# Tuning a nanobody against the toxin RelE

The target is RelE from Bacteroidota, the mRNA-degrading endonuclease of the RelBE toxin-antitoxin system.

Target sequence: MKVDFLAKFDKDVDNILDKSILEDIADVIETVELAENITELKNIKKLVGFKNAYRIKIGKYRIGFFFENQTVEFARVVHRKDIYKIFP

Starting nanobody: EVQLVESGGGLVQPGGSLTLSCAASGFNFIMFPMAWYRQAPGKKRELVAGISAKGNTRYMDSVKGRFTISRDNAKNSVYLQMNSLRAEDTAVYYCATSKSYGVFITPDDDVLWGQGTLVTVSS

In silico complex, binder last:
Amino acid sequence: MKVDFLAKFDKDVDNILDKSILEDIADVIETVELAENITELKNIKKLVGFKNAYRIKIGKYRIGFFFENQTVEFARVVHRKDIYKIFP
Amino acid sequence: EVQLVESGGGLVQPGGSLTLSCAASGFNFIMFPMAWYRQAPGKKRELVAGISAKGNTRYMDSVKGRFTISRDNAKNSVYLQMNSLRAEDTAVYYCATSKSYGVFITPDDDVLWGQGTLVTVSS
Repeated sequence: MKVDFLAKFDKDVDNILDKSILEDIADVIETVELAENITELKNIKKLVGFKNAYRIKIGKYRIGFFFENQTVEFARVVHRKDIYKIFP
Repeated sequence: EVQLVESGGGLVQPGGSLTLSCAASGFNFIMFPMAWYRQAPGKKRELVAGISAKGNTRYMDSVKGRFTISRDNAKNSVYLQMNSLRAEDTAVYYCATSKSYGVFITPDDDVLWGQGTLVTVSS
């Protein structure tokens, strides 16, 4: 699938100092780019009540993304405590 | 500021070996694909080998089985082991990264380059 990144996602990544989380984020990005459909992704949930909004669980962190027209747009990556307040 | 500093180039006989190193700084190295490119006089810069953040590799056909790209995320470094060198491998070798995340550097990416290191394969 095609991947795109919002500026807020880039800033969220810059705020993460834990190398193991950064490695996991990079793994998710690669997996998404190589996948044919979002149904192939593990630890994914579609957000009820929102158009094309999804979350991926990475330990204590959450990746929020939008999916439309075979394009995954990575929007946010923050601690699970914060994702519900800022994403979508 | 992003810096890529290559080293390990030099003069080597055909059939010889060299290891190139690239020290990276100024960015989250472990998030980005890395690559080695080369440019011979009068030729276009060409991809030699690429490595994804996860460690997946790809090679141009003429170097497969002879060259090995690797990365050390703890040292923010990428390496090119070059074996069975030929005269046609003579070039300036460049370390590169993309400003975009992704599996490999693509032609559409904004690419960041090192200064290059010269490899000369000659009798």

The site on RelE is mostly helical. It combines hydrophobic residues, including Phe5, Phe9, Val13, Leu22, Ile25 and Ile29, with an acidic stretch formed by Asp27, Glu30 and Glu33.

Every structure and binding effect here is computed rather than measured. Numbering is sequential along each chain and follows no antibody scheme. Each round alters the baseline, the best nanobody so far.

## Round 1: G102S

With G102S, the modelled complex appears less stable than the baseline, here the starting design. Gly102 in CDR3 only grazes target Ile29 and Glu33, and the serine variant cannot be placed reliably. The loop may need glycine's flexibility or small size, so Gly102 stays.

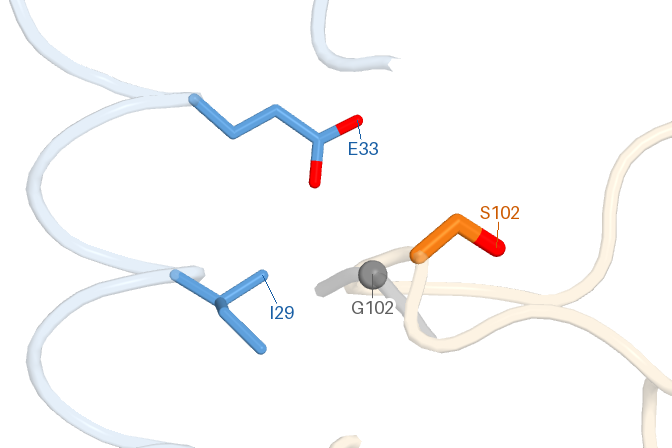
G102S beside target Ile29 and Glu33, with the old residue in gray, the new side chain in orange and target residues in blue. In every panel, a dashed line is a polar contact in that particular model; the discussion ignores those that don't recur across predictions.

## Round 2: M31Y

The M31Y variant is predicted to bind far worse than the baseline. Met31 in CDR1 nestles among target Val13, Leu22, Ile25 and Ala26, whereas tyrosine leaves the binding mode uncertain. A rigid ring is probably too bulky for this hydrophobic patch, and the change is dropped.

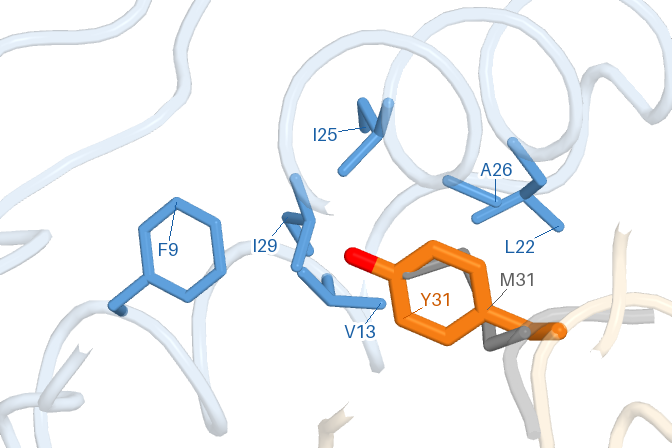
M31Y among target residues including Val13, Leu22, Ile25 and Ala26.

## Round 3: S52H and V103N

Applied together, S52H and V103N strongly disfavor predicted binding and are discarded. Ser52 in CDR2 hydrogen-bonds to target Glu30. Val103 in CDR3 rests against target Glu30, Glu33 and Leu34, with a backbone hydrogen bond to Glu33. The variant has no dependable pose. Crowding by histidine or loss of valine's nonpolar surface could be responsible, but the pair cannot tell us which.

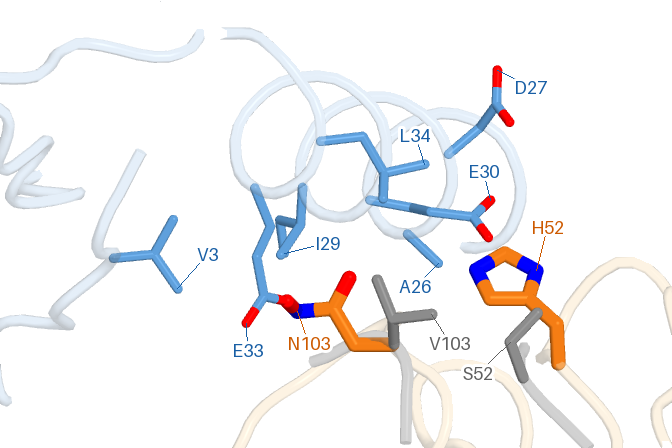
S52H and V103N with target residues including Glu30, Glu33 and Leu34.

## Round 4: M31S and Y101M

I'd call M31S with Y101M a large predicted loss, so the baseline stands. Met31 covers the target patch around Leu22, while Tyr101 in CDR3 lies against target Phe5, Phe9 and Ile29. No convincing arrangement emerges for the variant. Both changes plausibly reduce hydrophobic packing, though their shares are unknown.

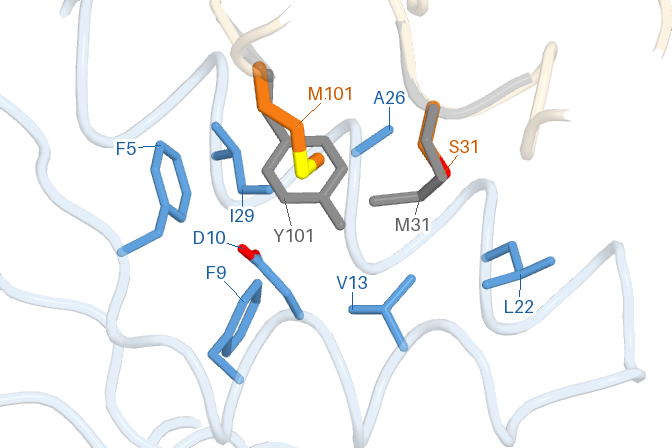
M31S and Y101M laid onto the earlier design's pose, near target Phe5, Phe9, Val13, Leu22 and Ile29.

## Round 5: I30N

For I30N, the computed effect on binding is a large decrease. Ile30 in CDR1 leans on target Lys19 and Leu22, and with asparagine the nanobody's placement becomes doubtful. A polar amide is likely a poor partner for leucine and the hydrocarbon stem of lysine. Ile30 stays.

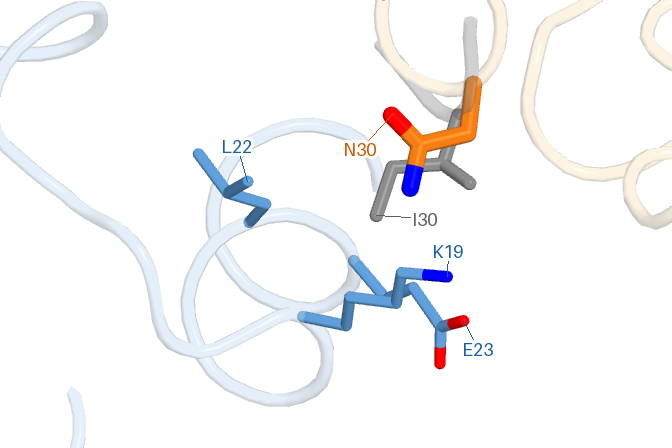
I30N beside target Lys19, Leu22 and Glu23.

## Round 6: K54R

Given K54R, predicted binding stays about level. Lys54 in CDR2 contacts target Asp27 and Glu30, forming a salt bridge with Asp27. Arginine keeps these and adds a backbone hydrogen bond with Glu30 and a hydrogen bond to target Thr31. The extra bonds bring no evident benefit, and Lys54 is retained.

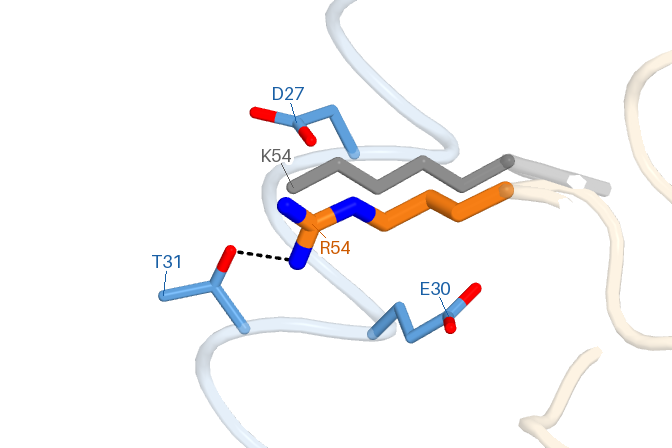
K54R beside target Asp27, Glu30 and Thr31.

## Round 7: V103R and T106R

Carrying V103R and T106R, the modelled complex appears more stable, and this variant becomes the baseline. Arg103 gives up valine's packing against target Glu33, keeps the backbone hydrogen bond and gains a salt bridge to target Glu30. Further along CDR3, Thr106 has no lasting contact, but Arg106 forms a salt bridge with Glu33. Positive charge seems to suit this acidic stretch, although this round alone credits neither change.

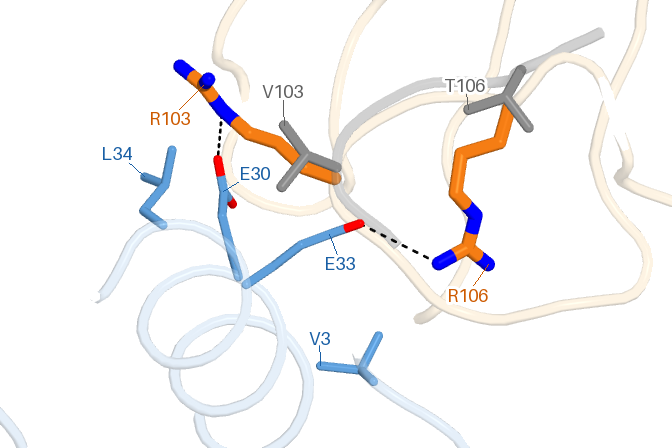
V103R and T106R with target Val3, Glu30, Glu33 and Leu34.

## Round 8: R106M

In the prediction, R106M looks like a worse binder than the new baseline. Methionine is long but uncharged: it loses the salt bridge to target Glu33 and finds no steady partner. Length alone appears insufficient, so Arg106 stays.

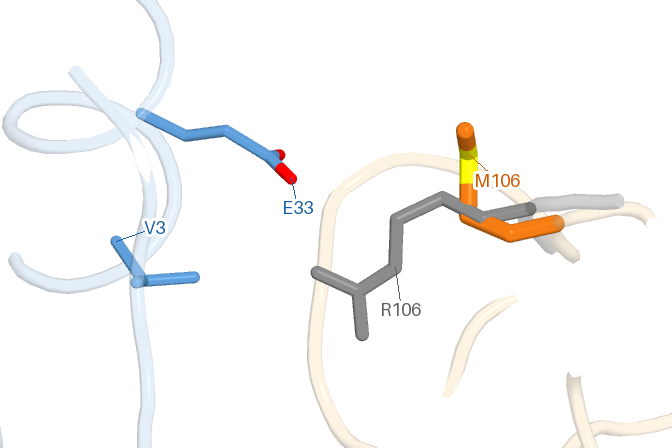
R106M near target Val3 and Glu33.

## Round 9: R106Q

Applied to the baseline, R106Q disfavors predicted binding and is set aside. Glutamine also loses hold of target Glu33, and a new hydrogen bond from nanobody Tyr101 to target Asp10 does not make up the difference. This suggests that a neutral polar group cannot replace the charge at position 106.

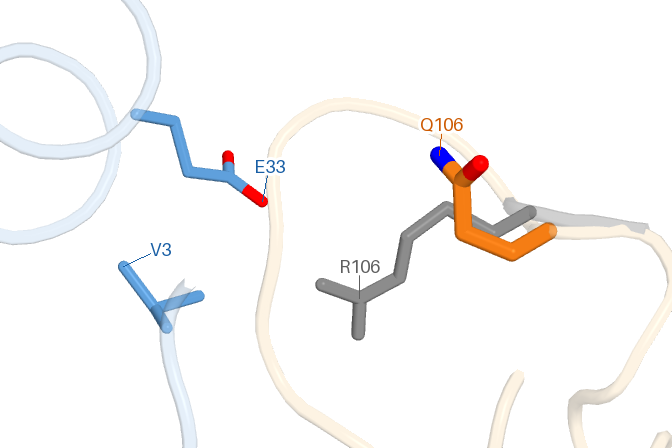
R106Q near target Val3 and Glu33.

## Round 10: I30L and Y101T

I'd rate I30L with Y101T a major setback for predicted binding, and neither is kept. In this baseline, Ile30 touches target Lys19, Leu22 and Glu23, and Tyr101 spans target Phe5, Phe9, Val13 and Ile29. The variant yields no trustworthy pose. Threonine is probably too short to replace the ring, but leucine's different branching could also matter.

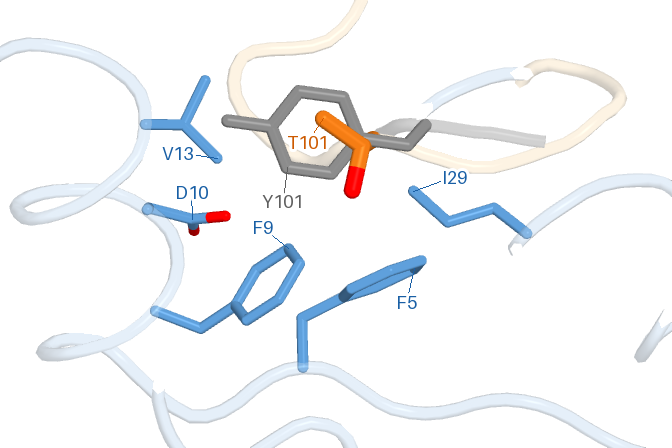
Y101T among target Phe5, Phe9, Asp10, Val13 and Ile29.

## Round 11: R103V

The computed result of R103V is an increase in binding, making this the baseline. Restoring valine sacrifices the salt bridge to target Glu30 but recovers packing against target Glu33, while nanobody Ile30 loses contact with target Glu23. A compact nonpolar side chain apparently fits better here.

The design now differs from the start only by T106R, which isolates that change as the helpful half of round 7.

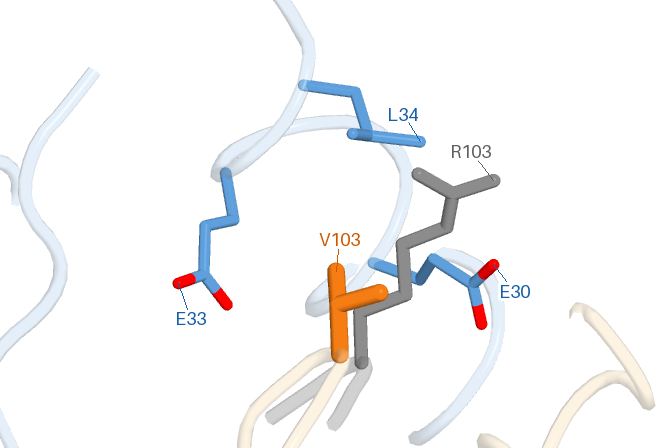
R103V against target Glu30, Glu33 and Leu34.

## Round 12: N28T

With N28T, expected binding holds roughly steady. Asn28 in CDR1 merely brushes target Val13, Asp14 and Leu22, while threonine settles against Leu22. This seemingly peripheral contact makes little difference, and Asn28 remains.

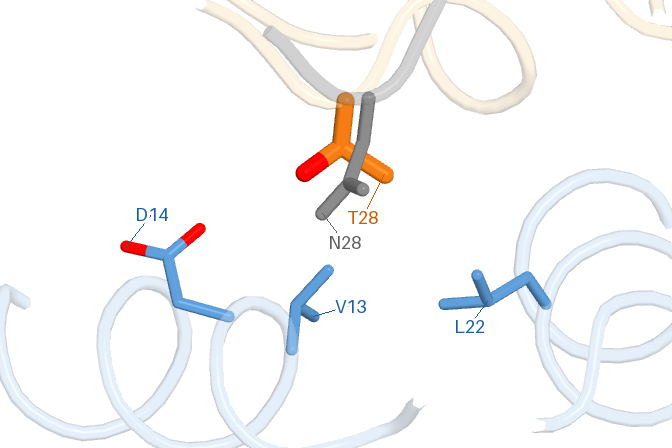
N28T near target Val13, Asp14 and Leu22.

## Round 13: S52K

With S52K, the modelled complex appears less stable than the baseline. Lysine turns serine's hydrogen bond to target Glu30 into a salt bridge, but nanobody Lys54 loses its backbone hydrogen bond with Glu30, and Val103 its packing there. CDR1 contacts shift too: Asn28 engages target Val13 and Leu22, and Ile30 trades target Lys19 for Glu23. The longer side chain probably disturbs the surrounding fit, so Ser52 stays.

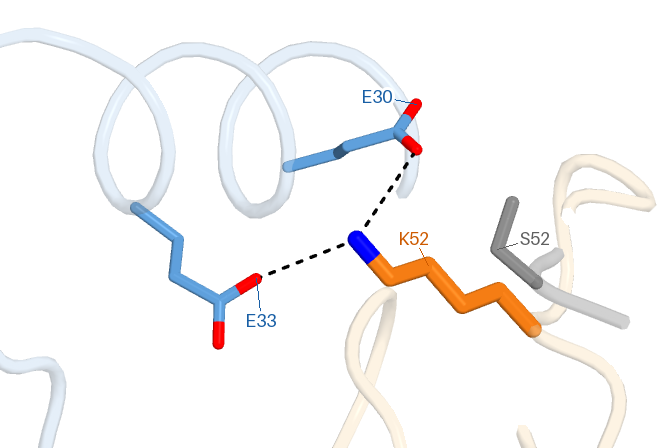
S52K beside target Glu30 and Glu33.

## Round 14: V103I and R106H

The variant with V103I and R106H is predicted to bind worse and is not carried forward. Ile103 preserves valine's contacts, while His106 replaces the salt bridge to target Glu33 with a hydrogen bond. Histidine is mostly uncharged at neutral pH, so lost charge would fit rounds 8 and 9, though a cost from isoleucine cannot be excluded.

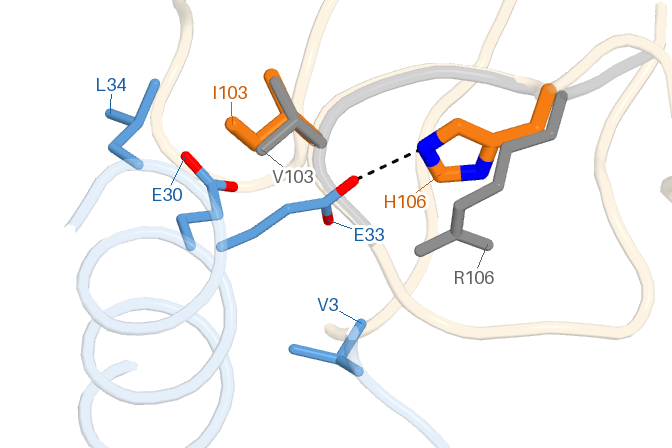
V103I and R106H with target Val3, Glu30, Glu33 and Leu34.

## Round 15: N56R

N56R favors predicted binding and joins the baseline. Asn56 in CDR2 hydrogen-bonds to target Glu30, whereas arginine forms a salt bridge with it and also reaches target Leu34. Charge pairing and added packing seem to outweigh the loss of the backbone hydrogen bond between nanobody Lys54 and Glu30.

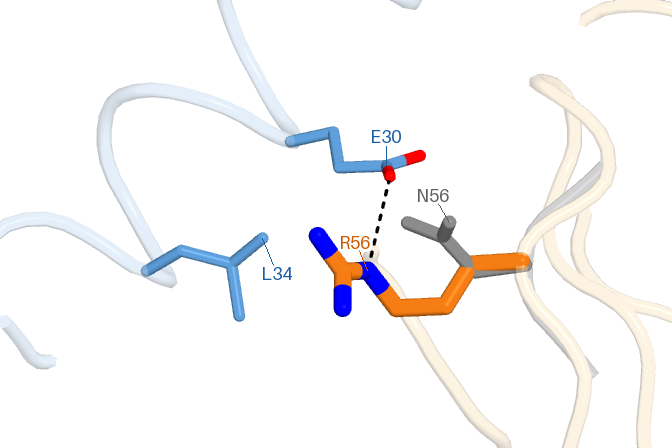
N56R beside target Glu30 and Leu34.

## Round 16: S100R

I'd call S100R about neutral for predicted binding, so Ser100 stays. This CDR3 serine has no persistent target contact. Arginine adds a hydrogen bond to the backbone of target Val3 and a salt bridge with target Asp4. The cost of ordering and desolvating a long side chain may cancel their value.

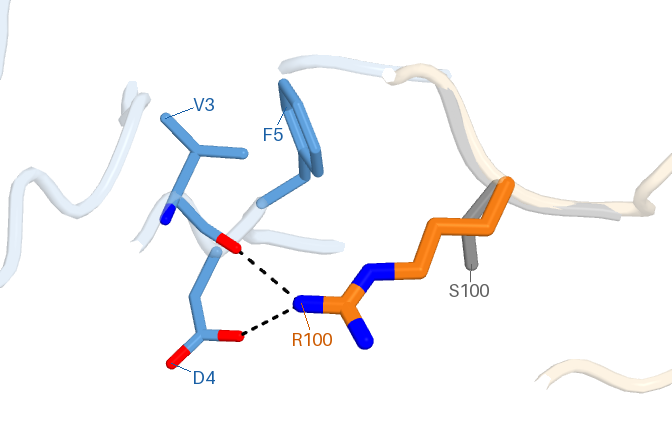
S100R near target Val3, Asp4 and Phe5.

## Round 17: M31L

For M31L, computed binding is essentially unchanged, and Met31 is kept. Leucine meets the same target residues, Val13, Leu22, Ile25 and Ala26. Elsewhere, nanobody Ile30 gains packing with target Glu23, and Tyr101 a hydrogen bond to target Asp10. Read alongside round 2, this suggests a preference for medium-sized, nonaromatic hydrophobic residues.

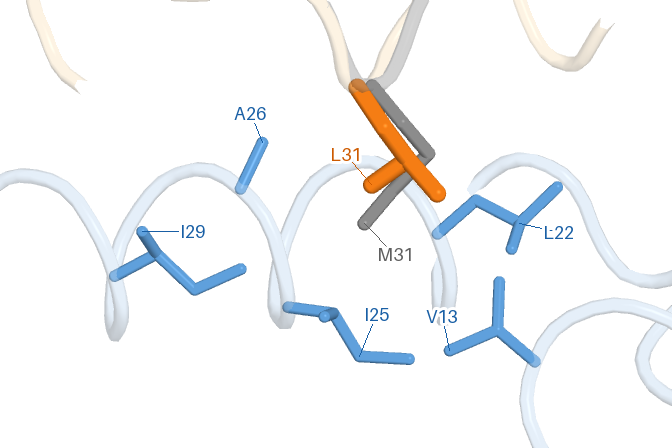
M31L among target Val13, Leu22, Ile25, Ala26 and Ile29.

## The best design

The baseline from round 15 ranks highest. It carries N56R and T106R and is predicted to bind far better than the start, with a confidently modelled interface.

Final nanobody: EVQLVESGGGLVQPGGSLTLSCAASGFNFIMFPMAWYRQAPGKKRELVAGISAKGRTRYMDSVKGRFTISRDNAKNSVYLQMNSLRAEDTAVYYCATSKSYGVFIRPDDDVLWGQGTLVTVSS

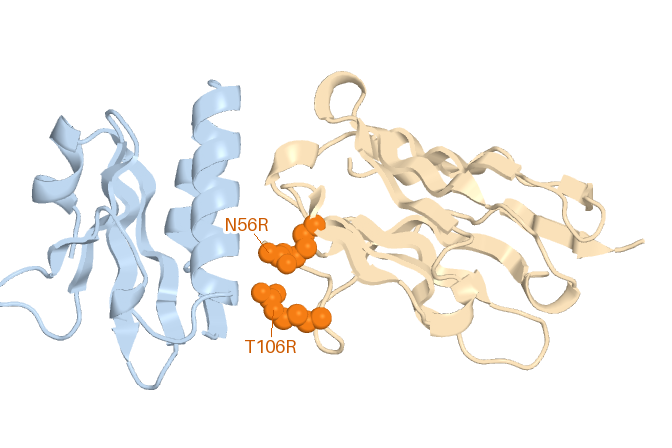
The final complex, with RelE in pale blue, the nanobody in pale orange and the side chains from N56R and T106R as orange spheres.

## What RelE wants from a binder

The predictions favor hydrophobic coverage by nanobody Ile30, methionine or leucine at 31, and Tyr101, although the tyrosine is only ever replaced alongside another change. Facing the acidic stretch, they favor Arg56 paired with target Glu30, Arg106 paired with target Glu33, and lysine or arginine at 54 beside target Asp27. Among these, the nanobody fares best with compact Ser52, Gly102 and Val103.

They argue against a polar amide at 30, a bulky ring at 31, long charged side chains at 52 or 103, and loss of the charge at 106. A new salt bridge does not guarantee better predicted binding: positive charge is favored where it reaches target Glu30 or Glu33 while preserving the packing around them.